# Fitting an antibody to an archaeal thioredoxin

Our target is a thioredoxin from an unclassified archaeon: MADVNDDNFKEEVTEKSEEMPVLVDFWAPWCPPCLMLAPVLEEAVEEFKNKLLLIKANTNECRITSNEYKVSAIPNVKLFKNGKVISEFLGFKTKEQIIKWLKEKL

Our starting binder is an antibody Fv: VH: EVQLVESGGGLVQPGGSLRLSCAASGFTADYSFDHWVRQAPGKGLEWVASIIPDFGPTSYADSVKGRFTISADTSKNTAYLQMNSLRAEDTAVYYCARDELDTLTMSFDGPGVYLEYWGQGTLVTVSS VL: DIQMTQSPSSLSASVGDRVTITCRASQSVDTPVAWYQQKPGKAPKLLIYSYSKLYSGVPSRFSGSRSGTDFTLTISSLQPEDFATYYCQQMAGGLITFGQGTKVEIK

Computed backbone of the complex, before any changes:
């Protein structure tokens, strides 16, 4: 699982989302709900093998990007498709909620 | 009116086991981030382990990893520290501490993890 | 692994003195820092969170600040009840790290 920063976000997220949807987890290491979500999100994404790429954006390393995409609270999970955010959620979600959400948006 | 009360400390031989309990009362937040912090006689604070109850993410200091297990029973509002293979250097006062989580989000410039509430401590002595 | 190094490890001061304690993180991680006060035989008490925010009920003579990886606790006019040991604390990657402590003693 690759982490991105302000220098490579365009290449690793925006540009890759032209080929395959990219799910971005905006998080921070000091954020307990973010730590709760990470393994649940990984499990949910496994149901979408080869159809979805999961990328982590540590807000401490992605300050410019986080500001650009108006991340004001975390965890904030954004779904990118064709260079644009097409859906997102804020806060912890269960595996079942995440899978349902992804099925509706993909 | 919030309170954390540790129990289960005592004298134990090297290689032995103890189970510490941290009973919580008066807390109103839906979620918590619970911690154990120890202090050897005359020494500073050392973080030991943390848990988010019901969800299960745990973390451990390297000095106790593999020997100690943190757990929680939310129906009893109690966190536990199972300490196995105890060593003389584990001798310390063990505090439980709690950070309340009212929501499952934190602001971008959030306050971080800070140990807002502390119990009184329970002494564990590991000695022949 | 983040280490927090406090300086000084101890200091002697008189009532009314301005006291400054510094905590340095071993890595440049933009992660909030908290400060605690501990008196002998007692549990620590939270003083400062998020670098500089006073916890409820903490006197205004306590202040916190940050410059890069250096974090400072200042007591503007030391009072008799302020003789204690002080700790900084940070969390990153699920690991909590305390500084080794600074003991503030009466001169």
């Amino acid at each position: 699982m690759a982490d991105v920063n302000d220098d490579n976000f365009k290449e690793e997220v925006t540009e890759k989302s032209e080929e395959m949807p990219v799910l971005v987890d905006f998080w921070a290491p000091w954020c307990p709900p973010c730590l709760m979500l990470a393994p649940v999100l990984e499990e949910a994404v496994e149901e979408f093998k080869n159809k979805l790429l999961l990328i982590k954006a540590n807000t401490n390393e992605c300050r410019i990007t986080s500001n650009e995409y108006k991340v004001s609270a975390i965890p904030n999970v954004k779904l990118f498709k064709n260079g644009k955010v097409i859906s997102e959620f804020l806060g912890f979600k269960t595996k079942e909620q995440i899978i349902k959400w992804l099925k509706e948006k993909l | 009116e919030v309170q954390l009360v540790e129990s289960g400390g005592g004298l134990v031989q090297p290689g032995g086991s103890l189970r510490l309990s941290c009973a919580a009362s008066g807390f109103t937040a839906d979620y918590s981030f619970d911690h154990w912090v120890r202090q050897a006689p005359g020494k500073g604070l050392e973080w030991v382990a943390s848990i988010i109850p019901d969800f299960g993410p745990t973390s451990y200091a390297d000095s106790v990893k593999g020997r100690f297990t943190i757990s929680a029973d939310t129906s009893k509002n109690t966190a536990y520290l199972q300490m196995n293979s105890l060593r003389a250097e584990d001798t310390a006062v063990y505090y439980c501490a709690r950070d309340e989580l009212d929501t499952l989000t934190m602001s971008f410039d959030g306050p971080g993890v800070y140990l807002e509430y502390w119990g009184q401590g329970t002494l564990v002595t590991v000695s022949s | 692994d983040i280490q927090m190094t406090q300086s000084p490890s101890s200091l002697s001061a008189s009532v009314g003195d301005r006291v400054t304690i510094t905590c340095r993180a071993s890595q440049s991680v933009d992660t909030p820092v908290a400060w605690y006060q501990q008196k002998p035989g007692k549990a620590p008490k939270l003083l400062i969170y998020s670098y500089s925010k006073l916890y409820s009920g903490v006197p205004s003579r306590f202040s916190g600040s940050r410059s890069g990886t250096d974090f400072t606790l200042t007591i503007s006019s030391l009072q008799p009840e302020d003789f204690a040991t002080y700790y900084c604390q940070q969390m990153a990657g699920g690991l909590i790290t305390f500084g080794q402590g600074t003991k503030v003693e009466i001169k």

The site surrounds the target's Trp30-Cys31-Pro32-Pro33 stretch. Leu35, Met36 and Phe92 offer a hydrophobic surface, the loop from Val71 to Pro75 offers backbone for hydrogen bonding, and Asn60 and Arg63 form a polar edge.

Antibody residues carry H: for the heavy chain or L: for the light, numbered sequentially along each chain. Residues without a prefix belong to the target. Every structure and binding outcome we discuss is a computer prediction, not a measurement.

## 1. H:M106F

We begin in CDR-H3 with H:M106F, and predicted affinity falls. H:Met106 lies against Trp30, Cys31, Pro32 and Pro33, while its backbone hydrogen-bonds to that of Ile74. The variant cannot be placed reliably, so we can only infer that a rigid ring suits this spot less well than flexible methionine.

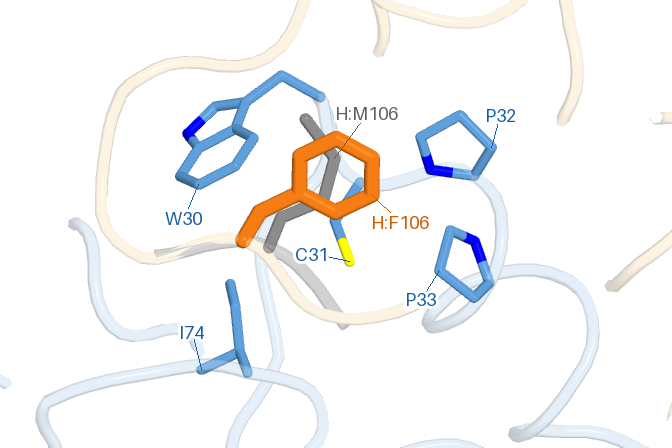
H:M106F beside Trp30 to Pro33 and Ile74, with the old side chain gray, the new one orange and the target blue. In every panel, a dashed line is a polar contact in that particular model; the text counts only contacts that most of the models share.

## 2. H:S107I

Next door, H:S107I is expected to hurt. The serine only grazes Trp30, Ser72 and Ala73, and the variant has no dependable bound structure. Perhaps a branched side chain crowds this part of the loop.

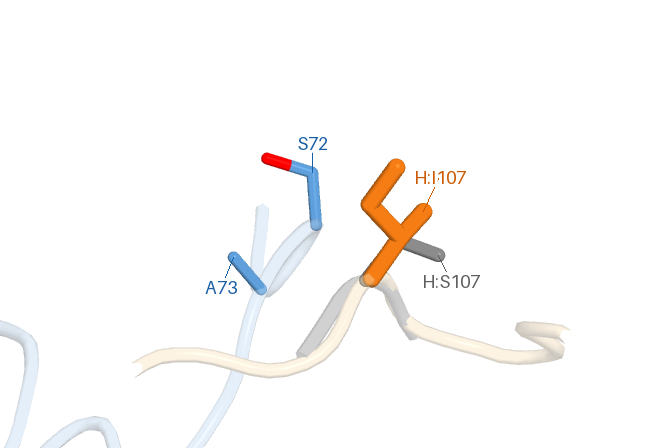
H:S107I with Ser72 and Ala73.

## 3. H:L104V

H:L104V comes out behind the starting design in the prediction. The leucine rests on Phe92, and their backbones share a hydrogen bond. Valine is shorter and may not reach the ring, though its placement is too uncertain to tell.

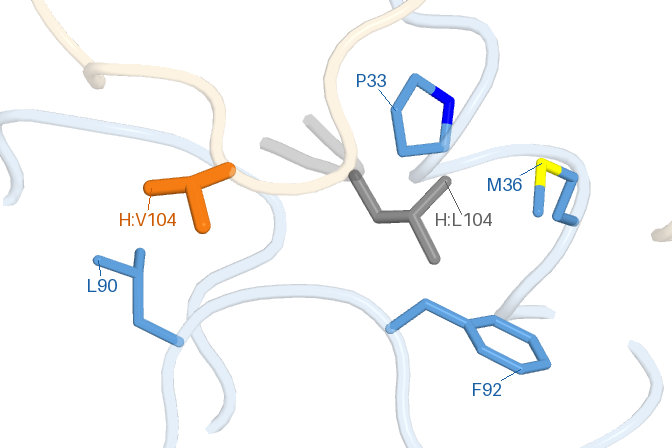
H:L104V, laid onto the earlier pose, with Pro33, Met36, Leu90 and Phe92.

## 4. H:L104P

With H:L104P, predicted affinity drops. We have no trustworthy pose, but chemistry offers a suggestion: proline restricts the backbone and lacks an amide hydrogen, so it could upset both the pairing and the packing with Phe92.

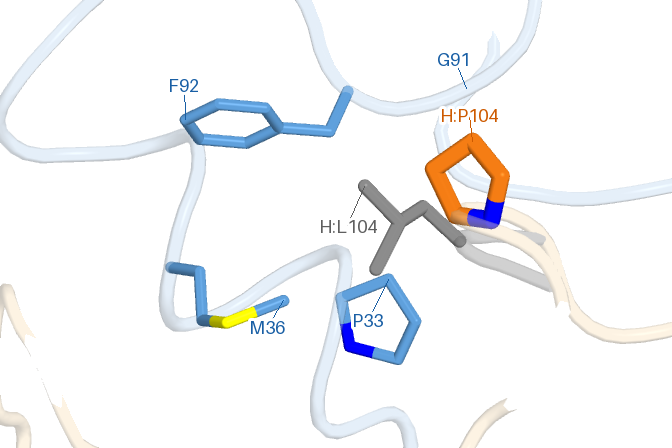
H:L104P near Pro33, Met36, Gly91 and Phe92.

## 5. L:P32V

Over in CDR-L1, L:P32V is expected to weaken binding. The antibody's proline sits against the target's Trp30, and where valine would settle is unclear. Since both are nonpolar, the ring's shape or rigidity may be what counts.

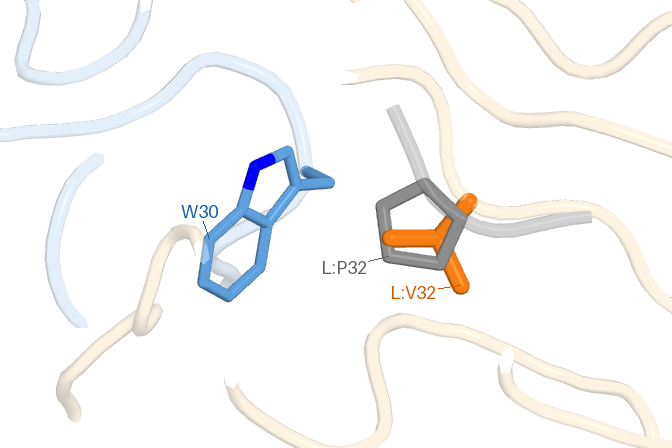
L:P32V, superimposed on the earlier pose, beside Trp30.

## 6. H:F55Y

H:F55Y, in CDR-H2, leaves predicted affinity about level. Tyrosine keeps the contact with Phe92 and adds Met36, while H:Pro57 picks up Leu35. Notice that extra contacts need not mean a better design. We stay with the starting sequence.

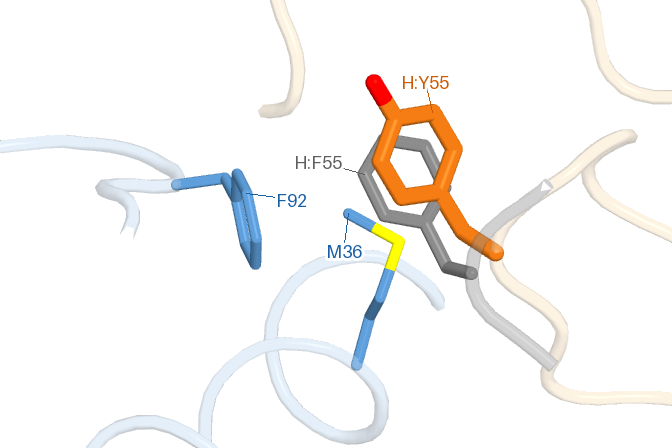
H:F55Y with Met36 and Phe92.

## 7. H:T105G

Removing a side chain with H:T105G makes little difference to the prediction. Threonine leans on Leu90, whereas glycine merely brushes Ile74, Pro75 and Gly91, and L:Pro32 loses its packing against Trp30. The threonine apparently contributes little, but this variant is not carried forward.

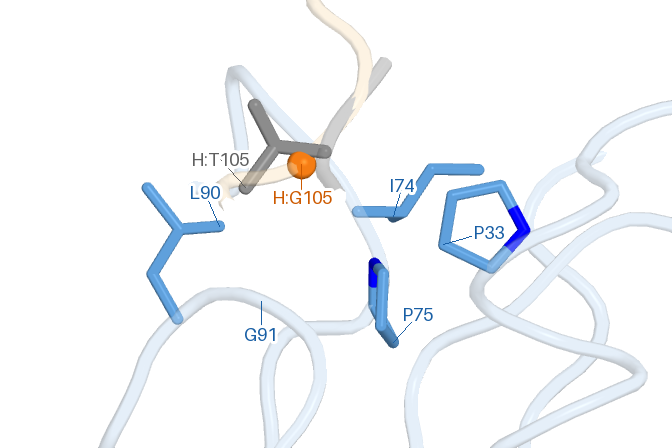
H:T105G among Ile74, Pro75, Leu90 and Gly91.

## 8. L:P32N

L:P32N lowers predicted affinity. A polar amide replaces the ring that meets Trp30, and no convincing complex emerges. With valine and asparagine both behind, the likelier cause is the loss of proline itself.

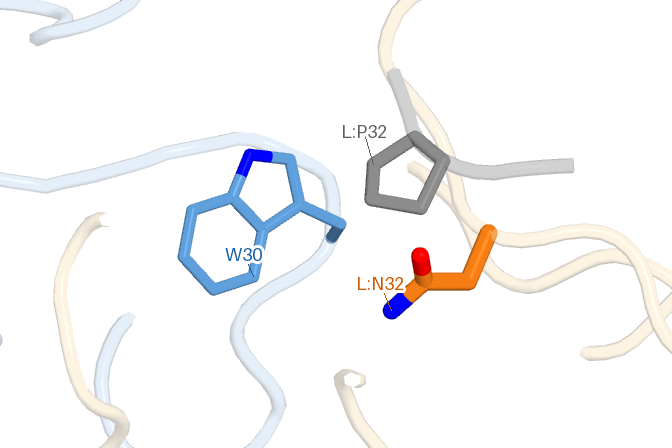
L:P32N next to Trp30.

## 9. H:L104M/L:P32E

Now a pair, H:L104M/L:P32E, which comes out behind in the prediction. It replaces side chains that meet Phe92 and Trp30, respectively, and the new contacts are uncertain. The result agrees with the earlier substitutions at both positions, but we cannot divide the blame.

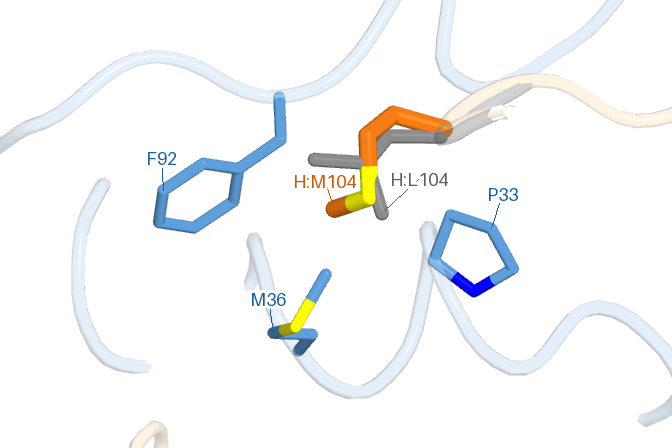
H:L104M with Pro33, Met36 and Phe92.

## 10. H:T105W/L:G93N

With H:T105W/L:G93N, predicted affinity rises, and we have a new running best. Tryptophan keeps the contact with Leu90 and extends to Ala73. In CDR-L3, where glycine hardly reaches Pro29, L:Asn93 forms a backbone-to-backbone hydrogen bond with it. L:Met91 also gains packing against Trp30.

The broad indole may cover more nonpolar surface, and asparagine may settle its loop into a useful shape. Neither is tested alone, so the credit stays with the pair, and we keep both.

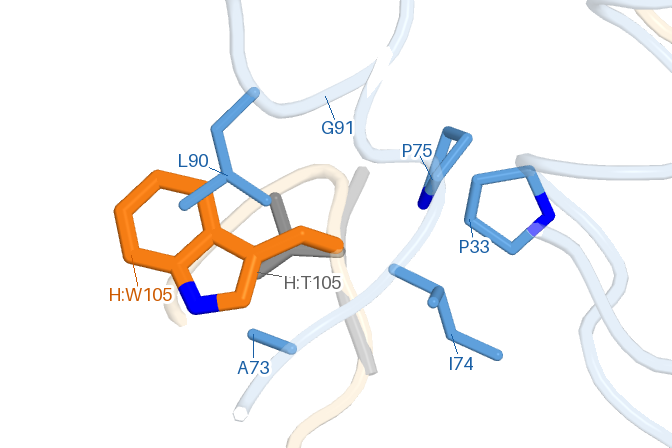
H:T105W among Pro33, Ala73, Pro75 and Leu90.

## 11. L:M91Y

On that background, L:M91Y is expected to help, and it joins the running best. Methionine contacts the target's Trp30 and Pro32; tyrosine holds both and reaches Leu35. The backbone of L:Val29 also gains a hydrogen bond to Asn60. A flat aromatic ring plausibly covers this hydrophobic patch more fully.

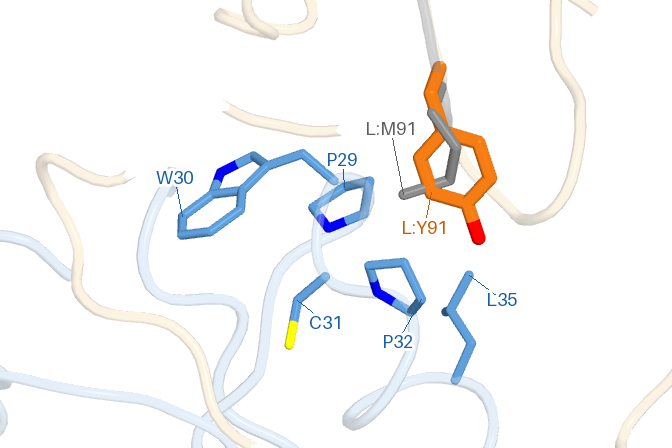
L:M91Y facing Trp30, Pro32 and Leu35.

## 12. H:I52L

H:I52L falls behind the running best in the prediction. Both isomers touch Met36, so the contacts do not explain the difference. We keep isoleucine.

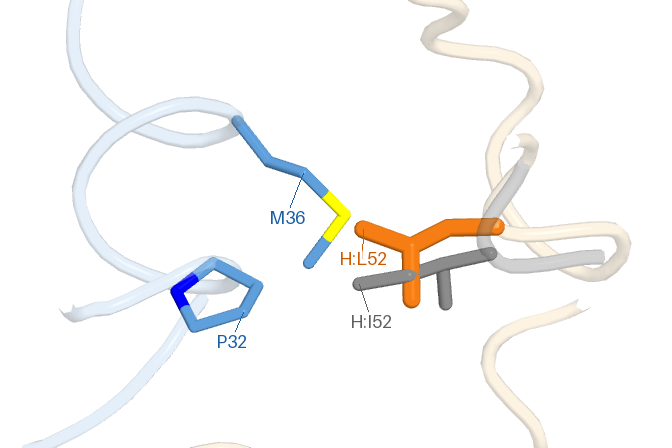
H:I52L with the target's Pro32 and Met36.

## 13. L:T31S

For L:T31S, the prediction is roughly a tie. Serine meets Trp30 as threonine does, although L:Val29 loses its packing against Pro29. Threonine's methyl group seems dispensable, and the running best is unchanged.

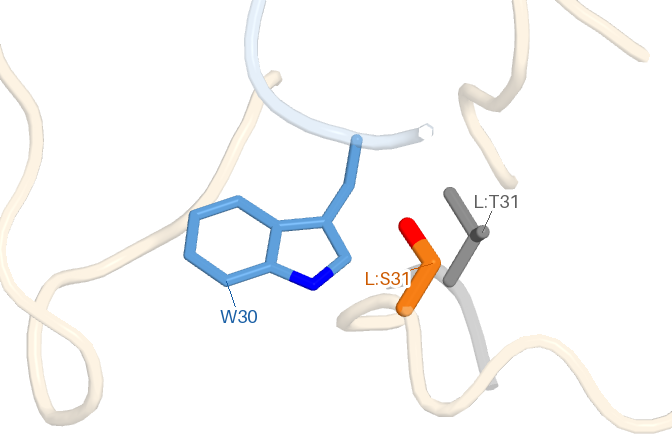
L:T31S beside Trp30.

## 14. L:T31A

At the same position, L:T31A comes out ahead in the prediction, and we carry it forward. Alanine still lies against Trp30. The change shows up in its neighbour, L:Asp30, which now nestles against Asn60 and recovers the backbone hydrogen bond it made there in the starting design.

Compare the residues: threonine and serine have a hydroxyl and fare alike, while alanine has none. A small, nonpolar side chain may let this loop sit more snugly.

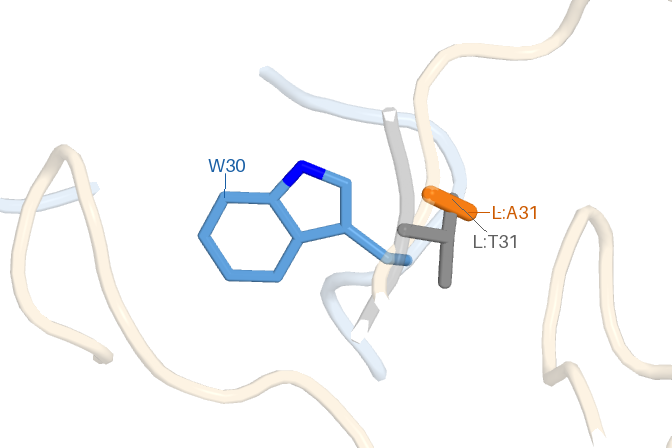
L:T31A beside Trp30.

## 15. H:M106E/H:F108W

Back in CDR-H3, H:M106E/H:F108W sends predicted affinity sharply down. Glutamate gives up methionine's packing on Trp30 through Pro33 and the backbone bond to Ile74, and only skims the surface. Tryptophan keeps phenylalanine's contacts with Thr59 and Ser66 and adds Arg63, but loses Val71 and Ser72, including the backbone bond to the latter.

The disturbance spreads. H:Leu104 leaves Met36 and Phe92 for Ala73, while H:Leu101 now meets Pro32 and H:Thr103 meets Phe92. It looks as though the loop has slipped out of register. A charge on a nonpolar surface could do that, as could an oversized ring; this variant cannot separate them, and we keep neither.

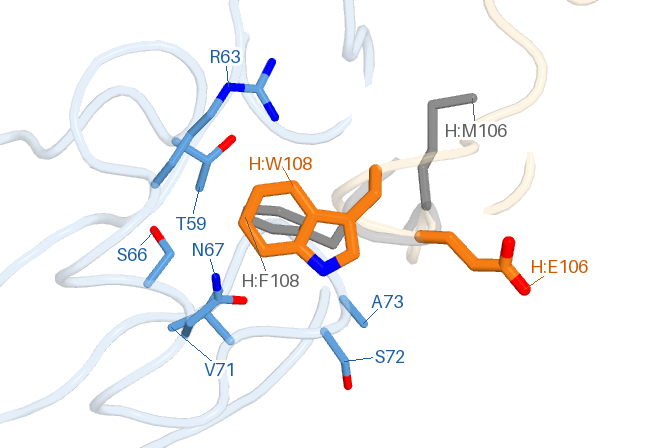
H:M106E/H:F108W with Thr59, Arg63, Ser66 and Val71 to Ala73.

## 16. H:D99Y

H:D99Y raises predicted affinity and enters the running best. Neither aspartate nor tyrosine makes a lasting contact with the target, so the contacts give us no explanation. An indirect effect on the base of CDR-H3 is possible, but that is conjecture.

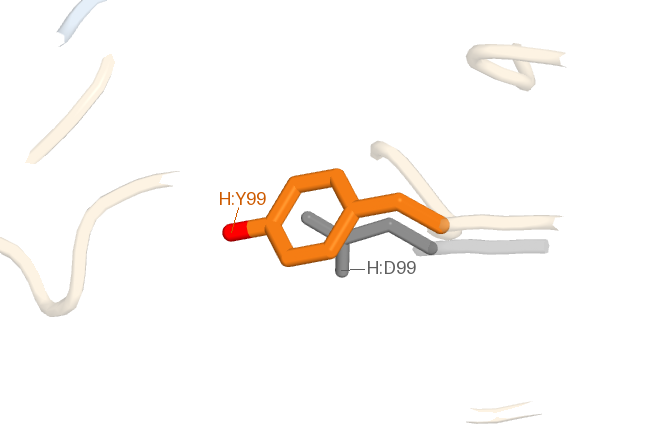
H:D99Y, with no target residue close enough to draw.

## The resulting design

The overall best combines H:D99Y/H:T105W/L:T31A/L:M91Y/L:G93N. It comes out far ahead of the start in the prediction, with a confidently modelled interface.

Here is its sequence: VH: EVQLVESGGGLVQPGGSLRLSCAASGFTADYSFDHWVRQAPGKGLEWVASIIPDFGPTSYADSVKGRFTISADTSKNTAYLQMNSLRAEDTAVYYCARYELDTLWMSFDGPGVYLEYWGQGTLVTVSS VL: DIQMTQSPSSLSASVGDRVTITCRASQSVDAPVAWYQQKPGKAPKLLIYSYSKLYSGVPSRFSGSRSGTDFTLTISSLQPEDFATYYCQQYANGLITFGQGTKVEIK

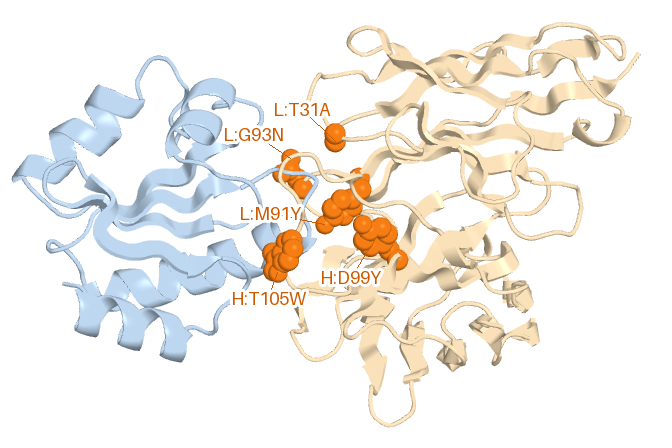
The whole final complex, with the target pale blue, the binder pale orange and the side chains that differ from the start as orange spheres.

## What this target wants from a binder

First, the predictions favor a CDR-H3 that pairs with the target's backbone: H:Leu104 with Phe92, H:Met106 with Ile74, and H:Phe108 with Ser72. Their hydrophobic side chains complete the fit, with leucine on Met36 and Phe92, flexible methionine beside Trp30 and Cys31, and a phenyl ring near Ser66 and Val71.

Second, they favor nonpolar cover around Trp30, from small L:Ala31, rigid L:Pro32 and aromatic L:Tyr91. By Met36, H:Ile52 is preferred to leucine, while phenylalanine and tyrosine serve about equally at H:55. Light-chain backbone bonds to Asn60 and Pro29 line the edge. H:Trp105 and L:Asn93 are favored as a pair, and H:Tyr99 is favored without any steady target contact.

Finally, the predictions argue against shortening or stiffening H:Leu104, putting a ring at H:106, enlarging H:Ser107 to isoleucine, or replacing L:Pro32. Above all, they disfavor combining a negative charge at H:106 with a larger ring at H:108, which costs the modelled loop its backbone pairing.